# Mutating a minibinder against an Apea-like HEPN domain

The starting design was an 89-residue minibinder that lay against its target through helices 1 and 3. The target was an Apea-like HEPN domain-containing protein from Pseudomonadota, possibly just one domain of it.

Target sequence: MIQLQDYFRSRVSQAAYDLFAVFSRFEYAMKKGGFRRGENADAAWTKFANHLPADIFPRLRATSDVAIYFDAPPDRLVADTGEGVRWSGKPTTPTTMPELLDCIKIARNNLFHGDKRHDNRRDTELMVAALFVLNHIYESIEYDPKFDAFISEMEYGL

Starting design: GNPEVDEAFDFLFYMHVQLLKPQFPDPENRPLVEEYIERFREELAAIFEDVFFGDGGGSYDENLDRVLQRSFDAYVDLARELRERIEAQ

Backbone model:
Amino acid sequence: MIQLQDYFRSRVSQAAYDLFAVFSRFEYAMKKGGFRRGENADAAWTKFANHLPADIFPRLRATSDVAIYFDAPPDRLVADTGEGVRWSGKPTTPTTMPELLDCIKIARNNLFHGDKRHDNRRDTELMVAALFVLNHIYESIEYDPKFDAFISEMEYGL
Amino acid sequence: GNPEVDEAFDFLFYMHVQLLKPQFPDPENRPLVEEYIERFREELAAIFEDVFFGDGGGSYDENLDRVLQRSFDAYVDLARELRERIEAQ
């Protein structure tokens, strides 16, 4: 345990840790706040995105803070032959709010692959931009009654 | 098991412990906090077994996403229960 903490602490940026916490909390709060898919209890990111103010995506697309997701979006790891993984080679440039949030989910999931190449600068840029997006969404909907249950669950137990 | 999955398990467990421990810094509560950390490890193991080694046919990315979501749900429930027990003392 102590050695593992030292190992992971040296390999994980603060931005990666923060994105894990914030993104995971979003998913939890979404499910409790009426944004869940069917009986699998998955967070319904598309439904959530479609309820957001329509001007959020154009504003995010226009800011340098998020540019990395449009200029060099993250690729995903996919299954390879046997038990291995490989990069898909087909990253998707987001053109909608749901697609941008999916890119952020990809960036979050990529933290959990041990054979991932560690480009700490690029990974940090992806994480910081993702946090910017999530914070902007939170601020934009914090007082919107449609999101009262979501906001309540974002704050409870923090 | 699969070495990739085993590493993801260890890392995910570590991340949740780092979220939990700072919320309960008083040394007086350490034994109870450690009890809940062990309960979480057991729940996390069950989630990984169900998702990665059960009969589910999801893609690798879908399975990873599923364990990430279910583990955080379990973490929040345990953290709230722990807080309630400490506050009731």

Binder helix 1 set F11, L12, M15 and L19 against a hydrophobic surface formed by target F8, V12, Y17, F20, L111 and F112. Helix 3 combined packing with charge pairing: its F72 and V76 met target Y28, while its D61, D65, D73 and R80 formed salt bridges.

All structures and effects on binding described here were computed, not measured. Each round mutated the best design so far, called the template, and was compared with it.

## Round 1: Q to K at position 23

In binder helix 1, Q23 had no steady contact with the target. Mutating it to K was predicted to improve binding, and this design became the template.

K23 hydrogen-bonded to the backbone of target G157 and rested against target L158, which binder R80 and R83 now also reached. The longer side chain probably helped engage the target's C-terminal tail, although binder L64 and R80 lost packing with target H113 and Y28, respectively.

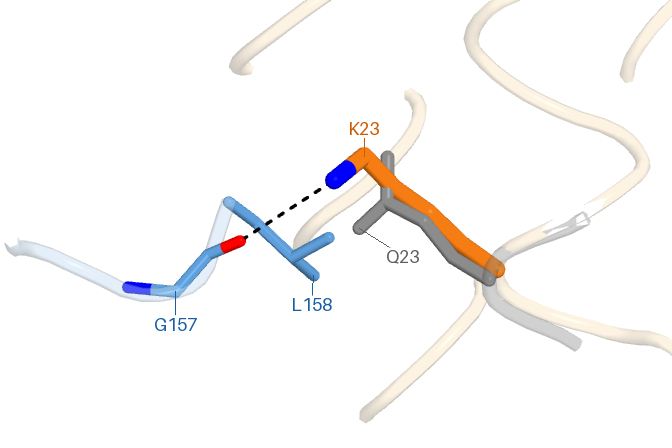
Q to K at position 23, with the old side chain gray, the new one orange, and target G157 and L158 blue. These views use one predicted model apiece and draw its polar contacts as dashes; the description keeps to bonds found in a majority of the models.

## Round 2: Y to F at position 14

Y14, also in helix 1, lay against target Q5 and F8. With F in its place, the design ranked about the same, and the template stayed. The ring kept both contacts, suggesting that the hydroxyl contributed little.

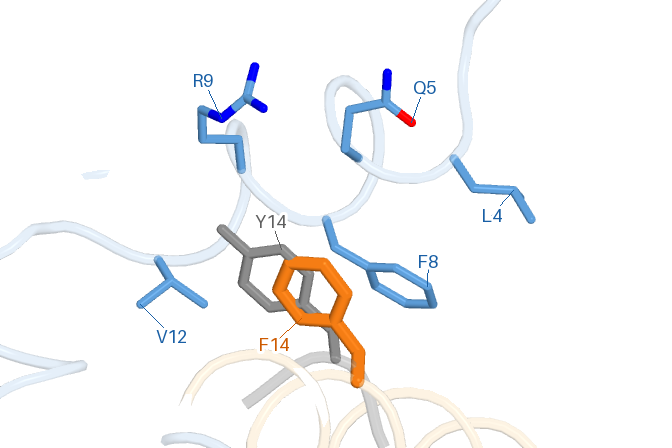
Y to F at position 14, with target residues including Q5 and F8.

## Round 3: Y to F at position 60 and L to A at position 68

In helix 3, Y60 hydrogen-bonded to the backbone of target F112, and L68 packed against target R108 and F112. Together, the mutations were expected to enhance affinity, and both entered the template.

F60 leaned on target H113, while A68 only grazed the leucine's former partners. Binder E4, A8 and F11 gained packing with target V85, F112 and F20, respectively. Trimming helix 3 may have let helix 1 settle closer, but neither mutation was tried alone, so the credit could not be divided.

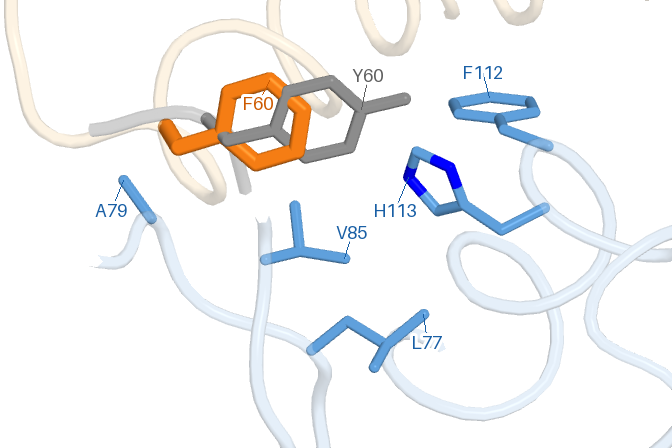
Y to F at position 60, with target residues including V85, F112 and H113.

## Round 4: P to R at position 3

At the start of helix 1, P3 just brushed target E83. Arginine left predicted binding essentially unchanged and was not kept. R3 formed a salt bridge with target D115, but binder E4 lost its hydrogen bond to target H113, and binder F13 lost contact with target L4. Gain and losses may have cancelled.

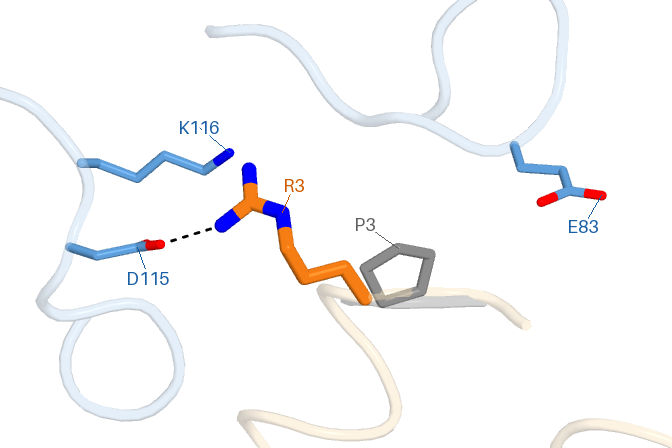
P to R at position 3, with target E83, D115 and K116.

## Round 5: Q to L at position 18

Q18 in helix 1 met target Y17 through packing and a backbone hydrogen bond. The mutation was expected neither to help nor to hurt, so the template stood. L18 kept the packing without the bond, and binder D10 and F11 lost contact with target F8. A greasier side chain against the ring may have offset these losses.

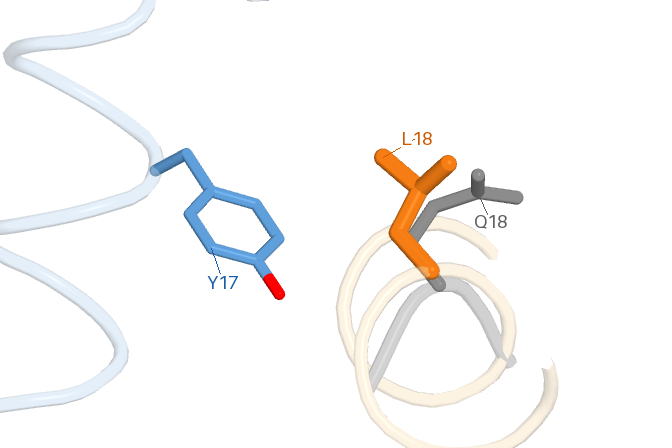
Q to L at position 18, beside target Y17.

## Round 6: D to N at position 65

D65 in helix 3 formed salt bridges with target K105 and R108 and a hydrogen bond with target N109. Its neutral counterpart ranked level with the template and was not adopted. N65 still lay against K105 and hydrogen-bonded to the other two, so a polar group apparently served as well as a charge.

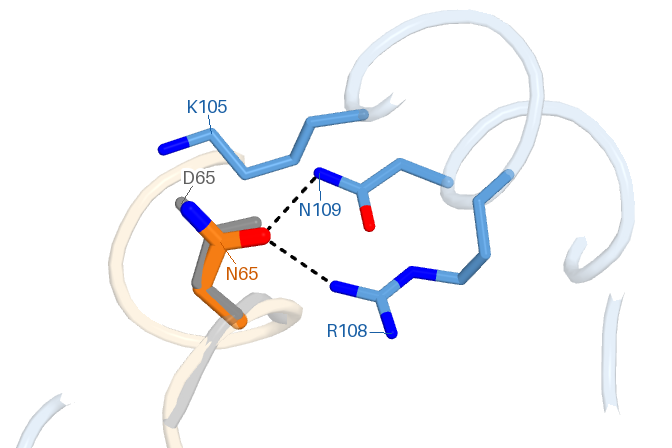
D to N at position 65, with target K105, R108 and N109.

## Round 7: F to D at position 72

The ring of F72, in helix 3, covered target S24, R25 and Y28. Aspartate ranked far worse and was discarded.

D72 scarcely reached target S24 and Y28, and in the other helix binder Q18 lost its hold on target Y17. A short, charged side chain probably left the patch unfilled while being costly to shield from water. It formed no compensating salt bridge with target R25.

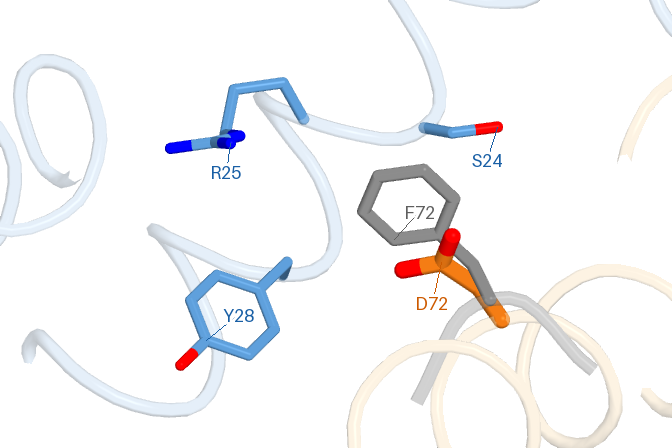
F to D at position 72, with target S24, R25 and Y28.

## Round 8: R to P at position 80

R80 in helix 3 had several target partners: a salt bridge to E153, hydrogen bonds to Y28 and the L158 backbone, and packing with Y156 and L158. It also sat near the like charge of target R25. Proline was predicted to impair binding and was dropped.

P80 made no lasting contact, and binder R83 lost its hydrogen bond to target Y156. Losing this network was the likely cause, though proline may also have strained the helix.

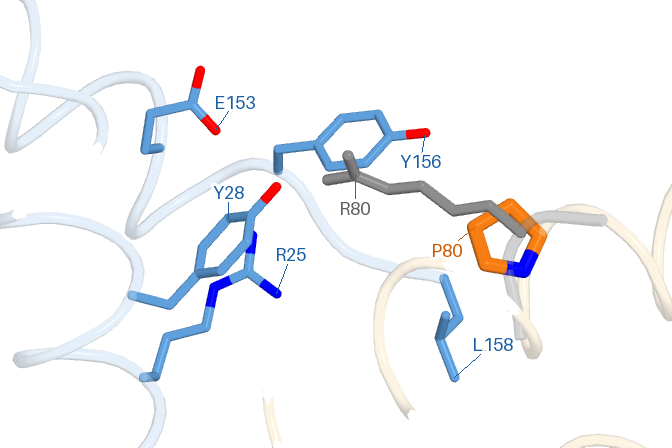
R to P at position 80, with target R25, Y28, E153, Y156 and L158.

## Round 9: D to E at position 61

D61 in helix 3 formed a salt bridge with target R76. Lengthening it made little difference to the ranking, and the template remained. E61 packed against that arginine without the bridge, and binder L64 lost contact with target N109. This charge pair seemed replaceable.

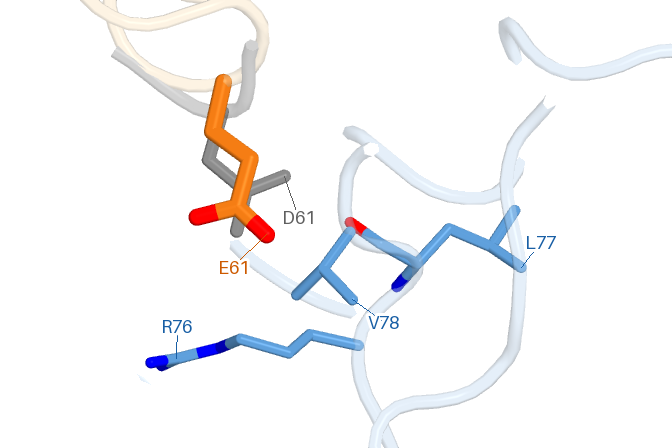
D to E at position 61, with target R76, L77 and V78.

## Round 10: K to L at position 23 and D to E at position 61

In the template, K23 now touched only target L158, and D61 paired with target R76. Predicted affinity held steady, and neither mutation was carried forward.

L23 kept the packing, and E61 kept the salt bridge. Binder A79 gained contact with target L158, while binder R80 lost its hydrogen bond there. Position 23 therefore appeared to depend more on nonpolar contact than on positive charge.

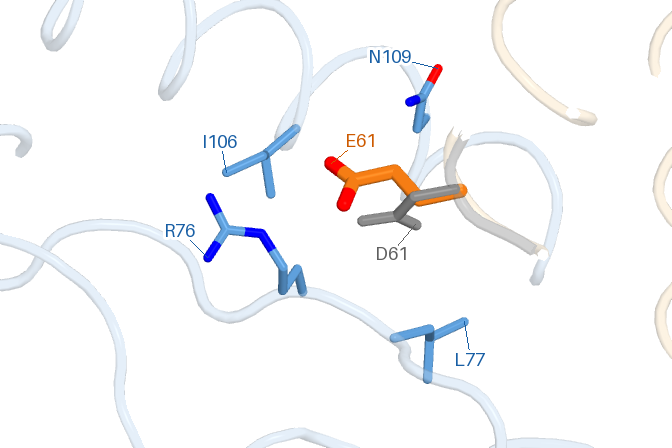
D to E at position 61, with target R76, L77, I106 and N109.

## Round 11: L to I at position 12

L12 in helix 1 touched both target F20 and F112. Its isomer ranked about equally, leaving the template as it was. I12 retained only the latter contact, and binder F13 parted from target L4. Binder F11 and M15 still covered target F20, which may have cushioned the change.

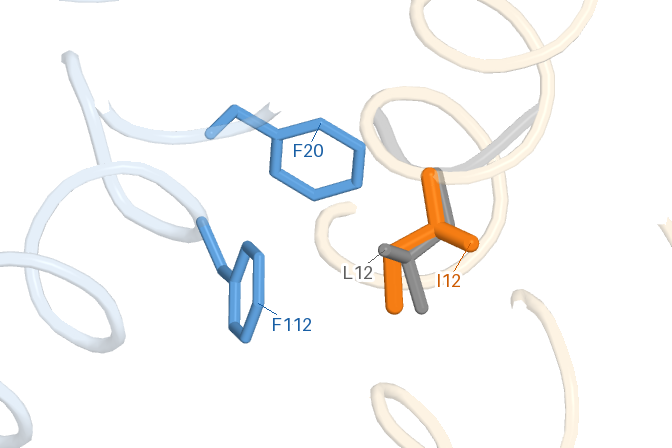
L to I at position 12, with target F20 and F112.

## Round 12: P to H at position 3

P3 had only its glancing contact with target E83. No appreciable effect on binding was predicted for histidine, which was not retained. H3 found no steady partner, and binder F13 and Q69 lost packing with target L4 and A43, respectively. Position 3 seemed peripheral.

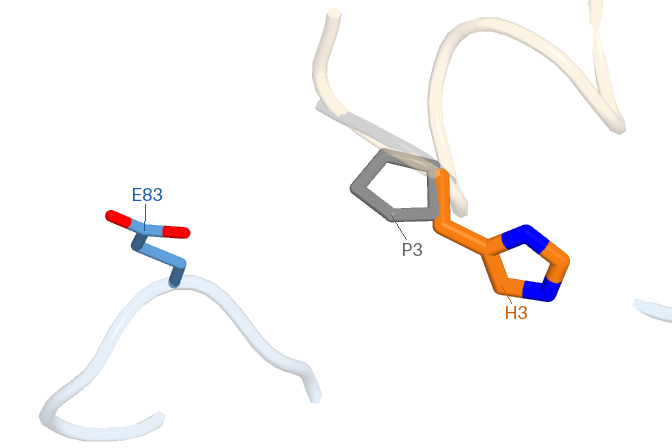
P to H at position 3, with target E83.

## Round 13: Q to L at position 18 and K to L at position 23

Binder Q18 engaged target Y17, and binder K23 lay on target L158. The double mutant ranked alongside the template and did not replace it.

Each leucine kept its packing partner, and binder A79 reached target L158. The backbone hydrogen bond at position 18 disappeared, as did packing of binder D10 and F11 with target F8 and of binder F13 with target L4. The contacts did not explain why these losses cost so little.

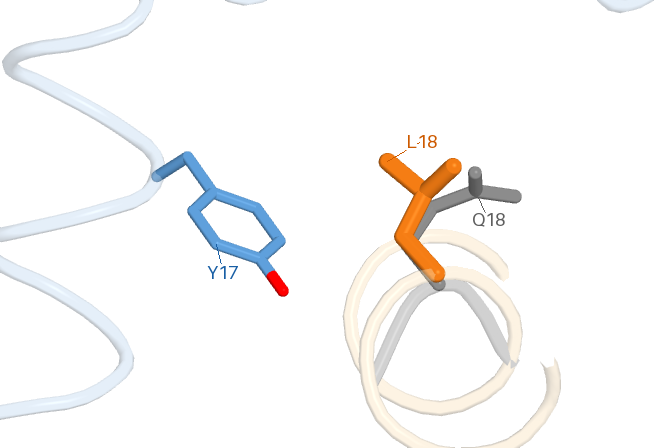
Q to L at position 18, with target Y17.

## Round 14: D to E at position 61 and D to N at position 65

Binder D61 formed a salt bridge with target R76, as binder D65 did with target K105 and R108. Changing both was expected to leave affinity much the same, and the template stayed.

E61 kept its bridge, while N65 held target K105 by packing and target N109 by a hydrogen bond. Binder L64 again lost target N109. This polar patch appeared to accept several arrangements.

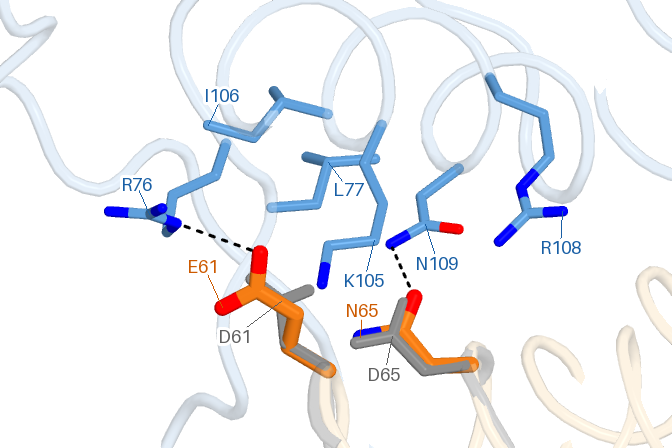
D to E at position 61 and D to N at position 65, with target residues including R76, K105, R108 and N109.

## Round 15: V to P at position 76

V76, one helical turn beyond binder F72, rested on target Y28. The mutation was expected to hurt binding severely and was rejected.

P76 still touched target Y28 and added target Y156, and binder F72 reached target F20. However, binder M15, H16 and Q18 lost interactions with target V12, F20 and Y17, respectively. Proline cannot donate a helical backbone hydrogen bond, so it probably distorted helix 3 and shifted the seating of helix 1.

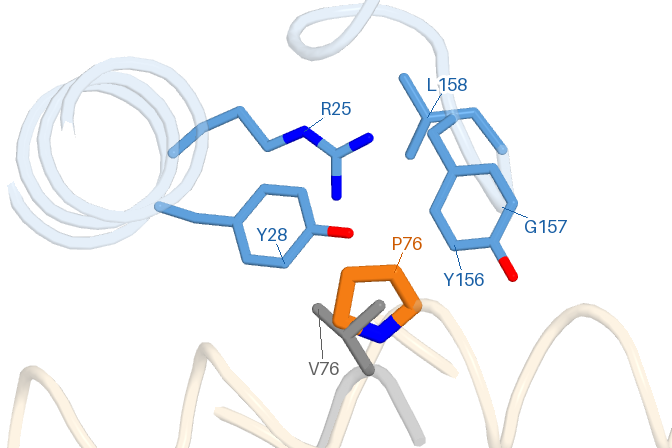
V to P at position 76, with target residues including Y28 and Y156.

## Round 16: E to D at position 4 and F to L at position 72

E4 in helix 1 touched target V85 and hydrogen-bonded to target H113, while binder F72 covered target S24, R25 and Y28. The pair was expected to reduce affinity and was not kept.

D4 touched both partners without the hydrogen bond, and L72 exchanged target R25 for E27. Binder R80 and R83 lost hydrogen bonds to the target's tail. Loss of the aromatic ring would fit round 7, but either mutation could have contributed.

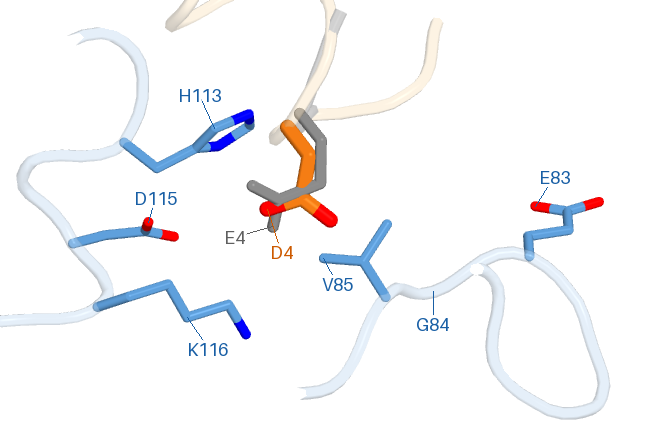
E to D at position 4, with target residues including V85 and H113.

## The resulting design

The best design came from round 3 and ranked better than the start, with a confidently predicted interface. It carried Q to K at position 23, Y to F at position 60 and L to A at position 68.

Final design: GNPEVDEAFDFLFYMHVQLLKPKFPDPENRPLVEEYIERFREELAAIFEDVFFGDGGGSFDENLDRVAQRSFDAYVDLARELRERIEAQ

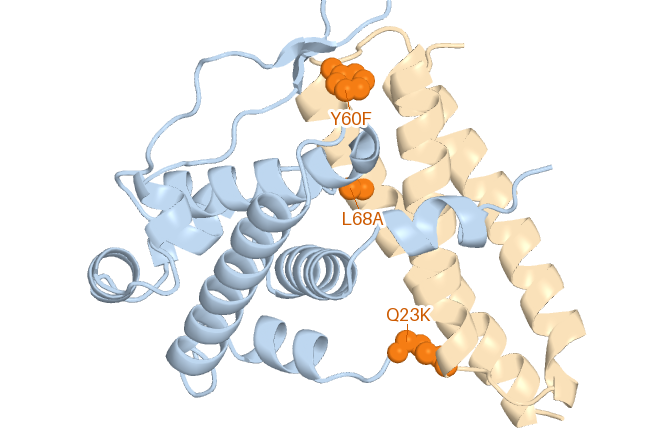
The final complex, with the target pale blue, the binder pale orange and side chains that differ from the start as orange spheres.

## What this target wants from a binder

The predictions favored a hydrophobic helix 1 face, with F11, L12, M15 and L19 over the patch around target F20 and F112, although only position 12 of these was varied. On helix 3, they favored aromatic F72 and helix-compatible V76 against target Y28, with R80 reaching target E153 and the tail. Position 23 did best with a side chain able to pack against target L158, whether K or L. F60 and a small A68 were favored as a pair.

The substitutions tried at binder positions 3, 12, 14, 18, 61 and 65 were tolerated without gain, and an extra salt bridge did not ensure a better rank. The predictions argued against a short acid at position 72, the combination of D4 and L72, and proline in helix 3 at position 76 or 80.